The target is subunit IIA of a bacterial PTS sugar transporter, or possibly one domain of it.

Target sequence: MDIHKMMSPNRVVLDLKGKTKEQVLVELVEAQATSETVKNPDKLKKAILERESIMSTGIGISIAIPHAKIADVTDFTLAVGRKKDGIDYDSLDGQPVKIIIMIAAPEGQQNTYLRVLAKVTHVLRDDGARAKILAAKAPEEVIALFENV

The site combines helices, loops and a little strand, with nonpolar side chains alongside charged ones. Facing it is a 93-residue minibinder.

Starting sequence: GTKVKISLKELPSDDPNEYIYELILDVNAESGEKFTESVKFKNKEKQEFPEPEWFEINDKFIEEISEVVQETLFMILLIILILVQKIKKRLGQ

Backbone model:
Amino acid sequence: MDIHKMMSPNRVVLDLKGKTKEQVLVELVEAQATSETVKNPDKLKKAILERESIMSTGIGISIAIPHAKIADVTDFTLAVGRKKDGIDYDSLDGQPVKIIIMIAAPEGQQNTYLRVLAKVTHVLRDDGARAKILAAKAPEEVIALFENV
Amino acid sequence: GTKVKISLKELPSDDPNEYIYELILDVNAESGEKFTESVKFKNKEKQEFPEPEWFEINDKFIEEISEVVQETLFMILLIILILVQKIKKRLGQ
């Protein structure tokens, strides 16, 4: 499973403009919408926000992993956002989020979905990888961190 | 190796539309040291967690815990991974 192939430079937003949790999530859904695999961006937006409202995906160490599974996504599609100054995200550790990886997933692929999330989390739990994302100057530098996972 | 026992405890909540849980990792370190790491969280959906069992923290940990944690408990998997990182940092691993 090559999760870097689920990414694209078009969907790496190194300078998120949003100032609120909802604004950055919408901004990342718009990035996801640049992919042909995302057939209904409005439905993805709704699903992401509804999932996030149940329990925050800000899991600590400055990361959040918003995710949703809908029929209108035809293949796993990842978007990455960075906000160097941090966003108040209602994270479990009470700290701002600086790195957001959004996972848009198709329905009916449960084991693949769990493995994608585990691999994303595995990369992001590494202090060196997070530092490289925060220092990245091009989207390709971020995508390269997910090679060989 | 280092082993963890994972359990989920429901706590009292004043809000009828919210549940409060504590996810608890009891640690038996390879050195023999024993301690607990935990985090409390709110959830708008009721959660159930399988009977507590021990998992070894190794290269297969994510795969093994993923088989136990169903999709409806997916946020719990994320919390477990963060707590495991905290545990590893404490133990110098």
């Amino acid at each position: 499973m090559d999760i870097h192939k689920m990414m694209s430079p078009n969907r790496v937003v190194l300078d998120l403009k949003g100032k609120t949790k909802e604004q950055v999530l919408v901004e990342l859904v718009e990035a996801q919408a640049t992919s042909e695999t995302v057939k209904n961006p409005d439905k993805l937006k709704k699903a992401i926000l509804e999932r996030e409202s149940i329990m925050s995906t800000g899991i600590g160490i400055s990361i959040a992993i918003p995710h949703a599974k809908i029929a209108d996504v035809t293949d796993f599609t990842l978007a990455v956002g960075r906000k160097k100054d941090g966003i108040d995200y209602d994270s479990l550790d009470g700290q701002p989020v600086k790195i957001i990886i959004m996972i848009a997933a198709p329905e009916g692929q449960q084991n693949t979905y769990l493995r994608v999330l585990a691999k994303v989390t595995h990369v992001l739990r590494d202090d060196g990888a997070r530092a490289k994302i925060l220092a990245a100057k091009a989207p390709e530098e971020v995508i390269a961190l997910f090679e060989n996972v | 190796g280092t082993k963890v026992k994972i359990s989920l405890k429901e706590l009292p909540s004043d809000d009828p539309n919210e549940y409060i849980y504590e996810l608890i990792l009891d640690v038996n370190a390879e050195s023999g040291e024993k301690f607990t790491e935990s985090v409390k969280f709110k959830n708008k959906e009721k959660q159930e967690f399988p009977e507590p069992e021990w998992f070894e923290i190794n290269d297969k940990f994510i795969e093994e815990i993923s088989e136990v944690v169903q999709e409806t408990l997916f946020m719990i998997l994320l919390i477990i991974l963060i707590l495991v990182q905290k545990i590893k940092k404490r133990l110098g691993q």

Every structure and outcome here is computed, and none has been checked by experiment. Each design is made from the parent, meaning the best sequence so far, and compared with it.

What does Ile62Val do in the binder's first helix? It is predicted to be harmless, though no help. Valine is one carbon smaller but still rests against target Ala118. The parent stays.

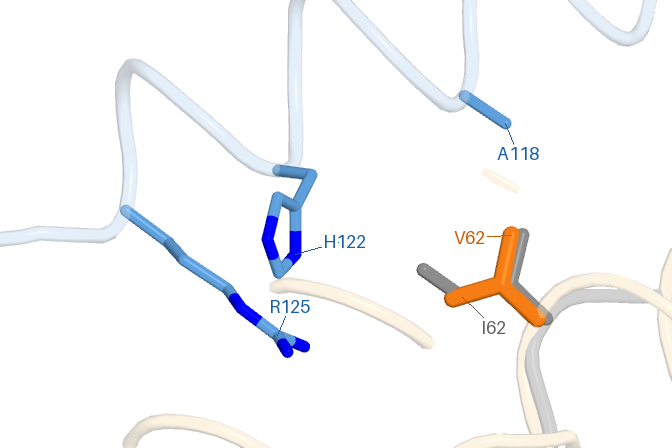
Ile62Val, with the old side chain in gray, the new one in orange, and target Ala118, His122 and Arg125 in blue. Only one of the repeated predictions is pictured each time, with dashes for its possible hydrogen bonds; the discussion ignores those that don't recur across predictions.

How about Phe74Pro, at the start of the second helix? It ranks higher and becomes the parent. Phenylalanine touched target His67, Leu114 and Leu117, whereas proline keeps only the leucines. Elsewhere, binder Gln70 gains a backbone hydrogen bond to target Gln110, and binder Met75 and Leu78 reach target Ile59 and Ile65, respectively. Binder Ile62 leaves target Ala118, and binder Glu71 loses its salt bridge to target Lys69. Proline often suits a helix's first turn, and its compact ring may let this helix settle differently.

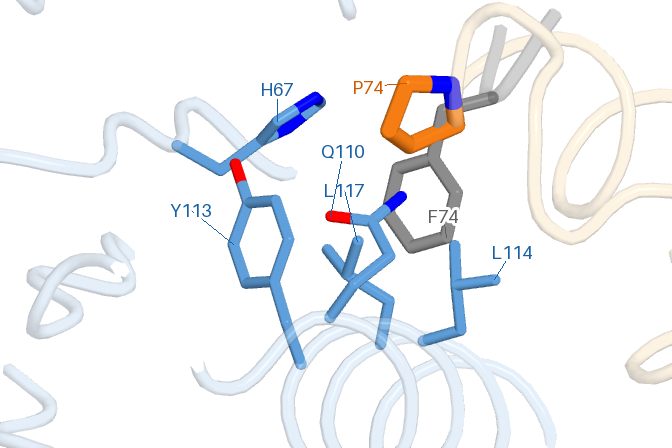
Phe74Pro beside target His67, Leu114 and Leu117.

What follows from Glu45Ala + Leu77Arg, in a loop and the second helix? The design scores far below the parent. Glutamate lay against target Ile54 and leucine against target Leu114, but now the binder cannot be placed reliably. A charge on that nonpolar surface may be costly, although neither mutation is tested alone.

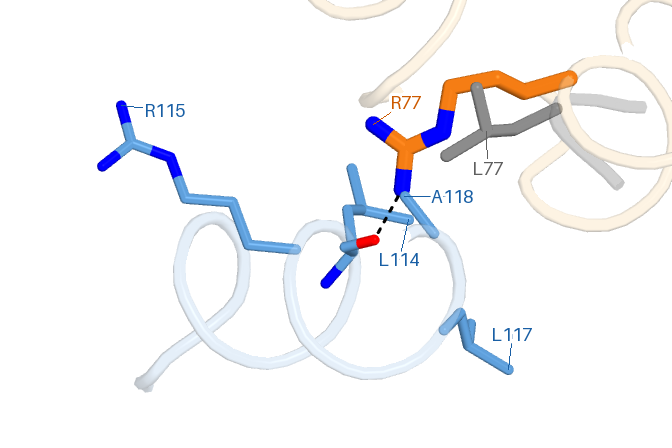
Leu77Arg with target Leu114, Arg115, Leu117 and Ala118.

Where does Leu81Lys, further along the second helix, land? It comes out far behind in the prediction. Leucine packed against target Ala118 and Thr121, with a backbone hydrogen bond to target Arg125. Lysine instead bonds to the backbone of Ala118, and binder Gln70 loses its bond to target Gln110. The new polar contact seems a poor exchange for nonpolar packing.

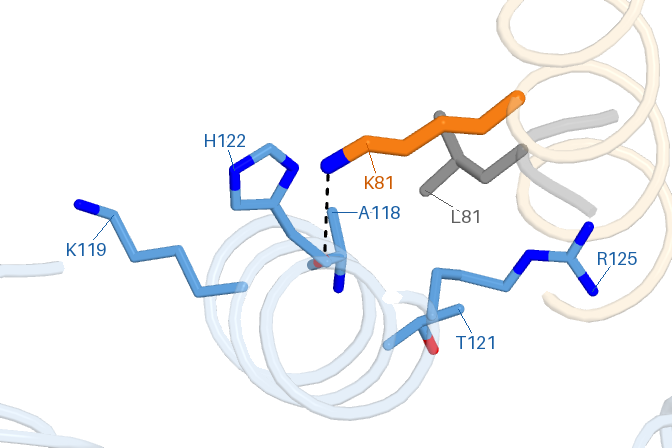
Leu81Lys near target Ala118, Thr121 and Arg125.

What happens with Val39Met + Leu77Phe, in the third strand and second helix? The design ranks level with the parent and is set aside. Methionine rests on target Leu92, which valine only grazed, and phenylalanine extends from target Leu114 to Leu117 and Ala118. However, binder Pro74 leaves target Leu114 and binder Ile79 leaves target Met55, so gains and losses may cancel.

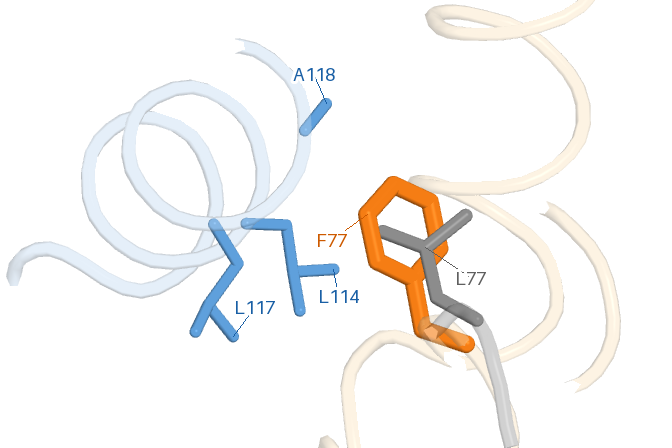
Leu77Phe alongside target Leu114, Leu117 and Ala118.

Does the loop mutation Glu45Met change anything? It scores about the same, so the parent stands. Either side chain lies against target Ile54, suggesting that this contact needs no charge. Binder Asn43, Lys44 and Ile82 pick up packing, while binder Met75 loses touch with target His67.

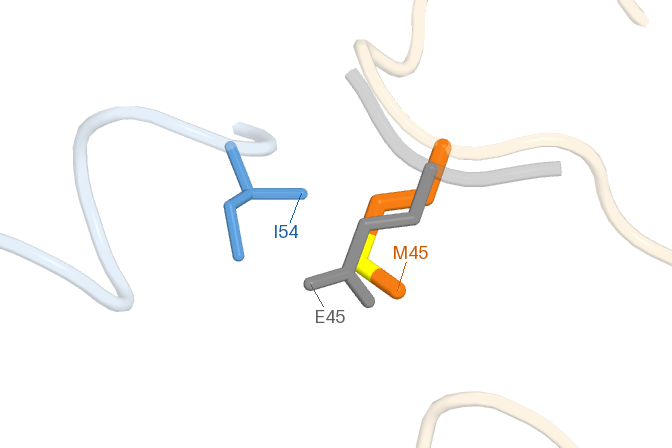
Glu45Met next to target Ile54.

How does Lys44Trp + Leu78Tyr fare, with aromatic rings in the loop and second helix? It ranks far lower. Lysine touched target Ile54 and shared a backbone hydrogen bond with it, while leucine nestled among target Ile59, Ile65 and Leu117. No dependable arrangement of the new complex emerges. Tyrosine may be too bulky or polar for that patch, but tryptophan could also be responsible.

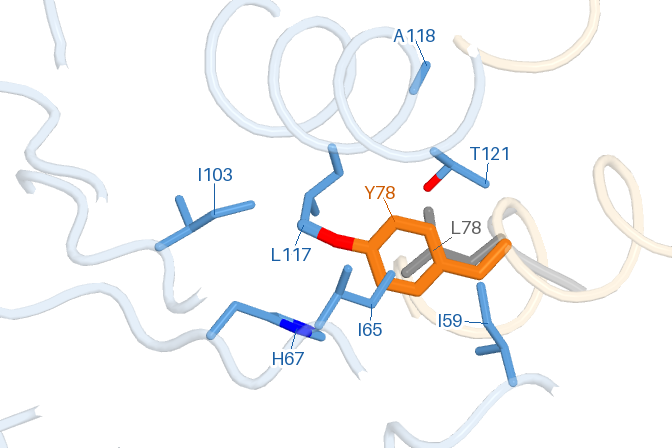
Leu78Tyr among target Ile59, Ile65, His67 and Leu117.

What of Gln70Val, in the loop between the helices? It is predicted to be neutral and is not kept. The hydrogen bond to target Gln110 survives, as a backbone interaction can when the side chain changes. Added packing against target Leu114 brings no evident benefit.

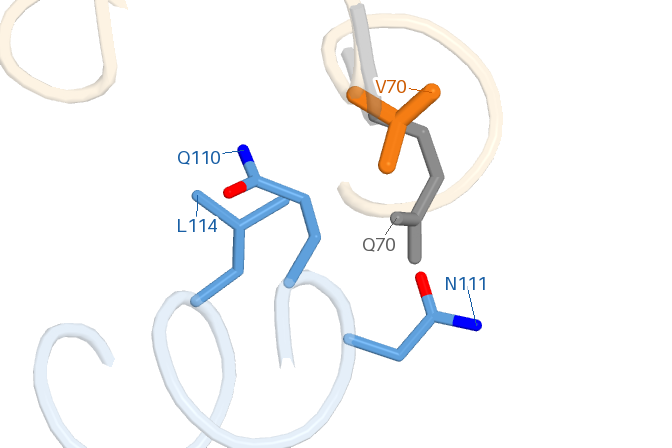
Gln70Val with target Gln110, Asn111 and Leu114.

And Val39Lys + Leu81Ala, lengthening a strand side chain and shortening a helical one? This design scores below the parent. Lysine reaches target Leu92 and hydrogen bonds to its backbone, but alanine retains only target Thr121, giving up Ala118 and Arg125. Binder Lys44 also loses its backbone bond to target Ile54. Reduced packing at binder position 81 is a plausible cause, though the pairing leaves that open.

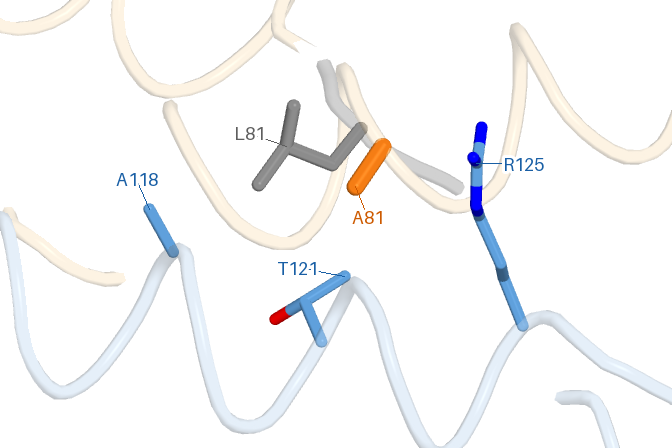
Leu81Ala facing target Ala118, Thr121 and Arg125.

What does Leu81Tyr do at that same helical position? It is predicted to be harmful. Tyrosine touches target Ala118, Thr121 and Arg125, but the backbone bond to Arg125 disappears, and binder Leu78 parts from target Ile65. Taken with lysine and alanine, this suggests that both leucine's shape and its nonpolar character matter.

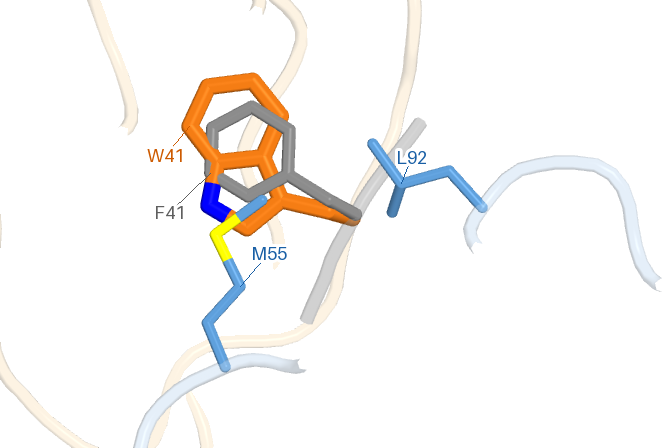
Phe41Trp beside target Met55 and Leu92.

To set that comparison beside another made from the same parent, how does Phe41Trp + Glu45Met, in the third strand and following loop, perform? It comes out even and is not carried forward. Tryptophan keeps phenylalanine's contact with target Met55 and adds Leu92, while methionine stays on target Ile54. This part of the interface appears to tolerate extra bulk without rewarding it.

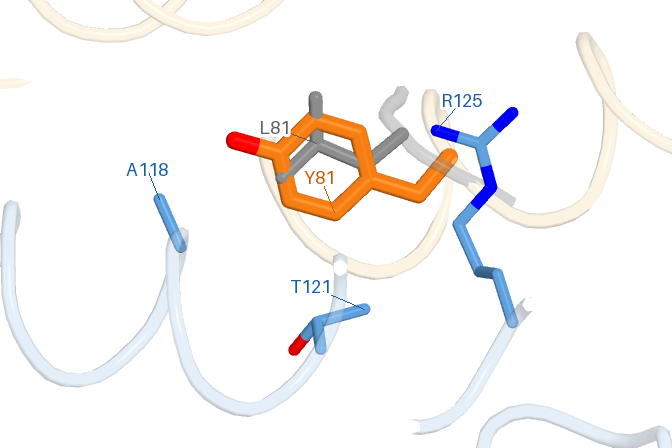
Leu81Tyr with target Ala118, Thr121 and Arg125.

Where does Gln70Asn + Gln85Tyr, in the connecting loop and late in the second helix, fall? It comes out ahead in the prediction, and both mutations pass into the parent. Asparagine loses the bond to target Gln110 and has no stable partner. Tyrosine still lies along target Arg125, as glutamine did, and adds hydrogen bonds to that residue's backbone and to target Asp127. Those bonds may explain the gain, but no design separates the mutations.

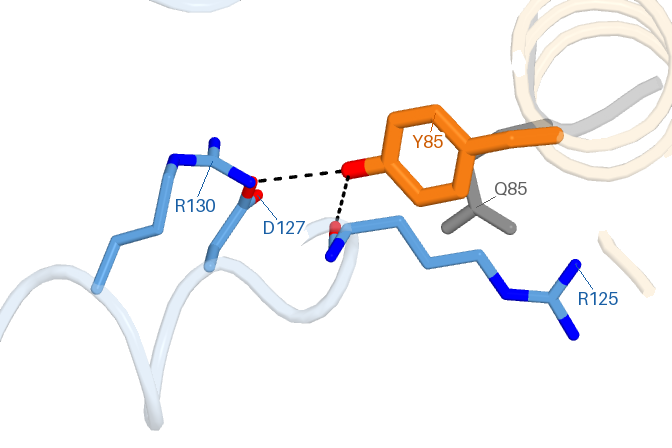
Gln85Tyr near target Arg125, Asp127 and Arg130.

What comes of Leu73Asp, just before the second helix? It is predicted to be helpful and is kept. Leucine only brushed target Arg51, whereas aspartate forms a salt bridge with it, so complementary charge is the likely benefit. Binder Asn70 and Leu81 also gain hydrogen bonds to target Asn111 and Arg125, respectively, although binder Glu63 loses a salt bridge to target Arg115.

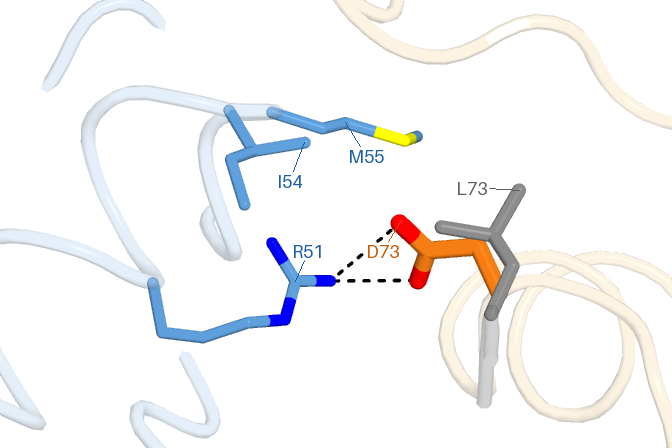
Leu73Asp with target Arg51, Ile54 and Met55.

How does Ser66Ile + Asn70Gln, in the first helix and the loop after it, compare? It scores above the parent and replaces it. Serine scarcely reached target Leu114, while isoleucine packs against both Leu114 and Arg115. The restored glutamine keeps the backbone bond to target Gln110 but drops asparagine's contacts with Asn111 and Leu114, and binder Pro74 now meets target His67. Added nonpolar coverage may help, though the credit belongs to the pair.

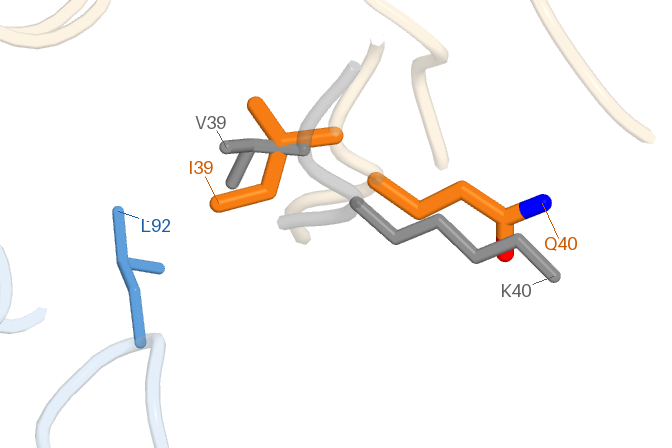
Val39Ile + Lys40Gln beside target Leu92.

Stepping back one design, to the parent just before that change, what does Val39Ile + Lys40Gln do in the third strand? It ranks about the same and is not kept. Both original residues skimmed target Leu92. Isoleucine now packs against it, while glutamine makes no lasting contact. Once again, closer contact with Leu92 brings no clear advantage.

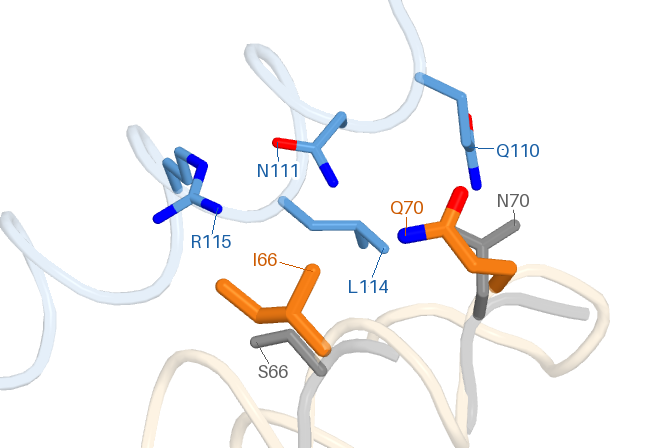
Ser66Ile + Asn70Gln with target Gln110, Asn111, Leu114 and Arg115.

With Ile66 and Gln70 in the parent, what does Leu78Arg + Leu81Phe do in the second helix? It is predicted to be very harmful. Phenylalanine preserves leucine's contacts. Arginine keeps target Ile65, trades Leu117 for Ile59, and hydrogen bonds to target Thr121 and the backbone of Thr57. Binder Pro74 leaves target His67. The new bonds may not repay the cost of burying a charge, though phenylalanine cannot be cleared.

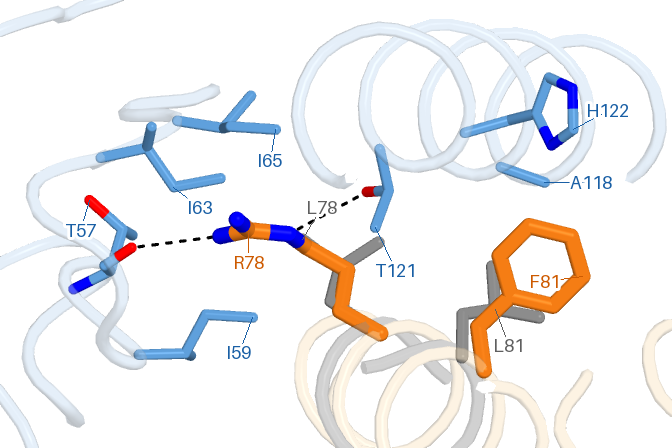
Leu78Arg + Leu81Phe among target Thr57, Ile59, Ile65, Ala118 and Thr121.

What about Leu77Asn + Leu78Lys, neighbors in that helix? The design ranks far lower. Asparagine gives up target Leu114 and hardly reaches Ala118. Lysine keeps target Ile65 and Leu117 and adds Ala118 and Thr121, while binder Pro74 again leaves target His67. Polar groups probably suit this nonpolar surface poorly, however much of it they touch.

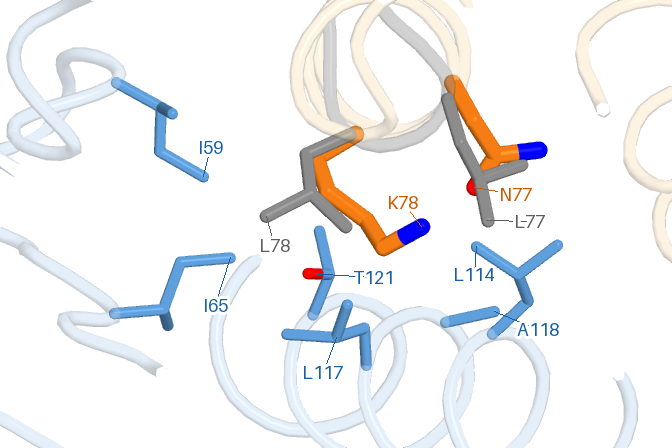
Leu77Asn + Leu78Lys with target Ile65, Leu114, Leu117, Ala118 and Thr121.

The best design overall carries Ser66Ile + Leu73Asp + Phe74Pro + Gln85Tyr. It ranks far above the start, and its interface is predicted with confidence.

Final sequence: GTKVKISLKELPSDDPNEYIYELILDVNAESGEKFTESVKFKNKEKQEFPEPEWFEINDKFIEEIIEVVQETDPMILLIILILVYKIKKRLGQ

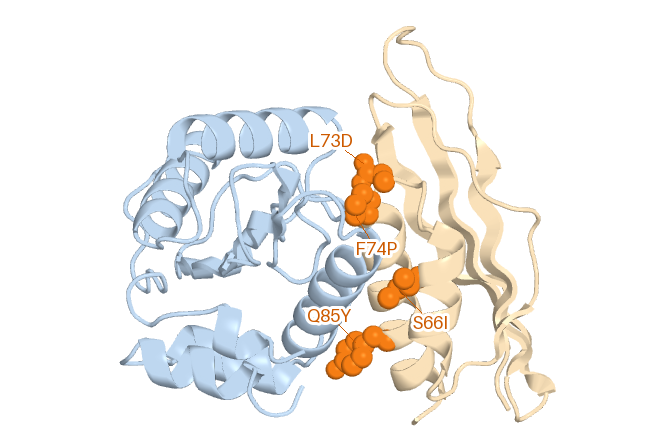
The final complex, with the target in pale blue, the binder in pale orange, and side chains that differ from the start as orange spheres.

What, then, does this target want? The predictions favor a second helix with a nonpolar face: binder Pro74, Met75, Leu77, Leu78, Leu81 and Ile82 cover target Met55, Ile59, Ile65, His67, Leu114, Leu117, Ala118 and Thr121. Around it, they favor binder Asp73 opposite target Arg51 and, on the evidence of paired mutations, binder Ile66 against target Leu114 and binder Tyr85 along target Arg125. Binder Phe41 and the backbone of Lys44 hold target Met55 and Ile54.

Extra nonpolar contact at binder positions 39, 41 and 70 earns little. The predictions disfavor replacing binder Leu81, and every design that replaces Leu78 or makes position 77 polar falls far behind, although each carries a second mutation. They favor keeping that center aliphatic and closely fitted, with charges and hydrogen bonds at the rim where the target offers a partner.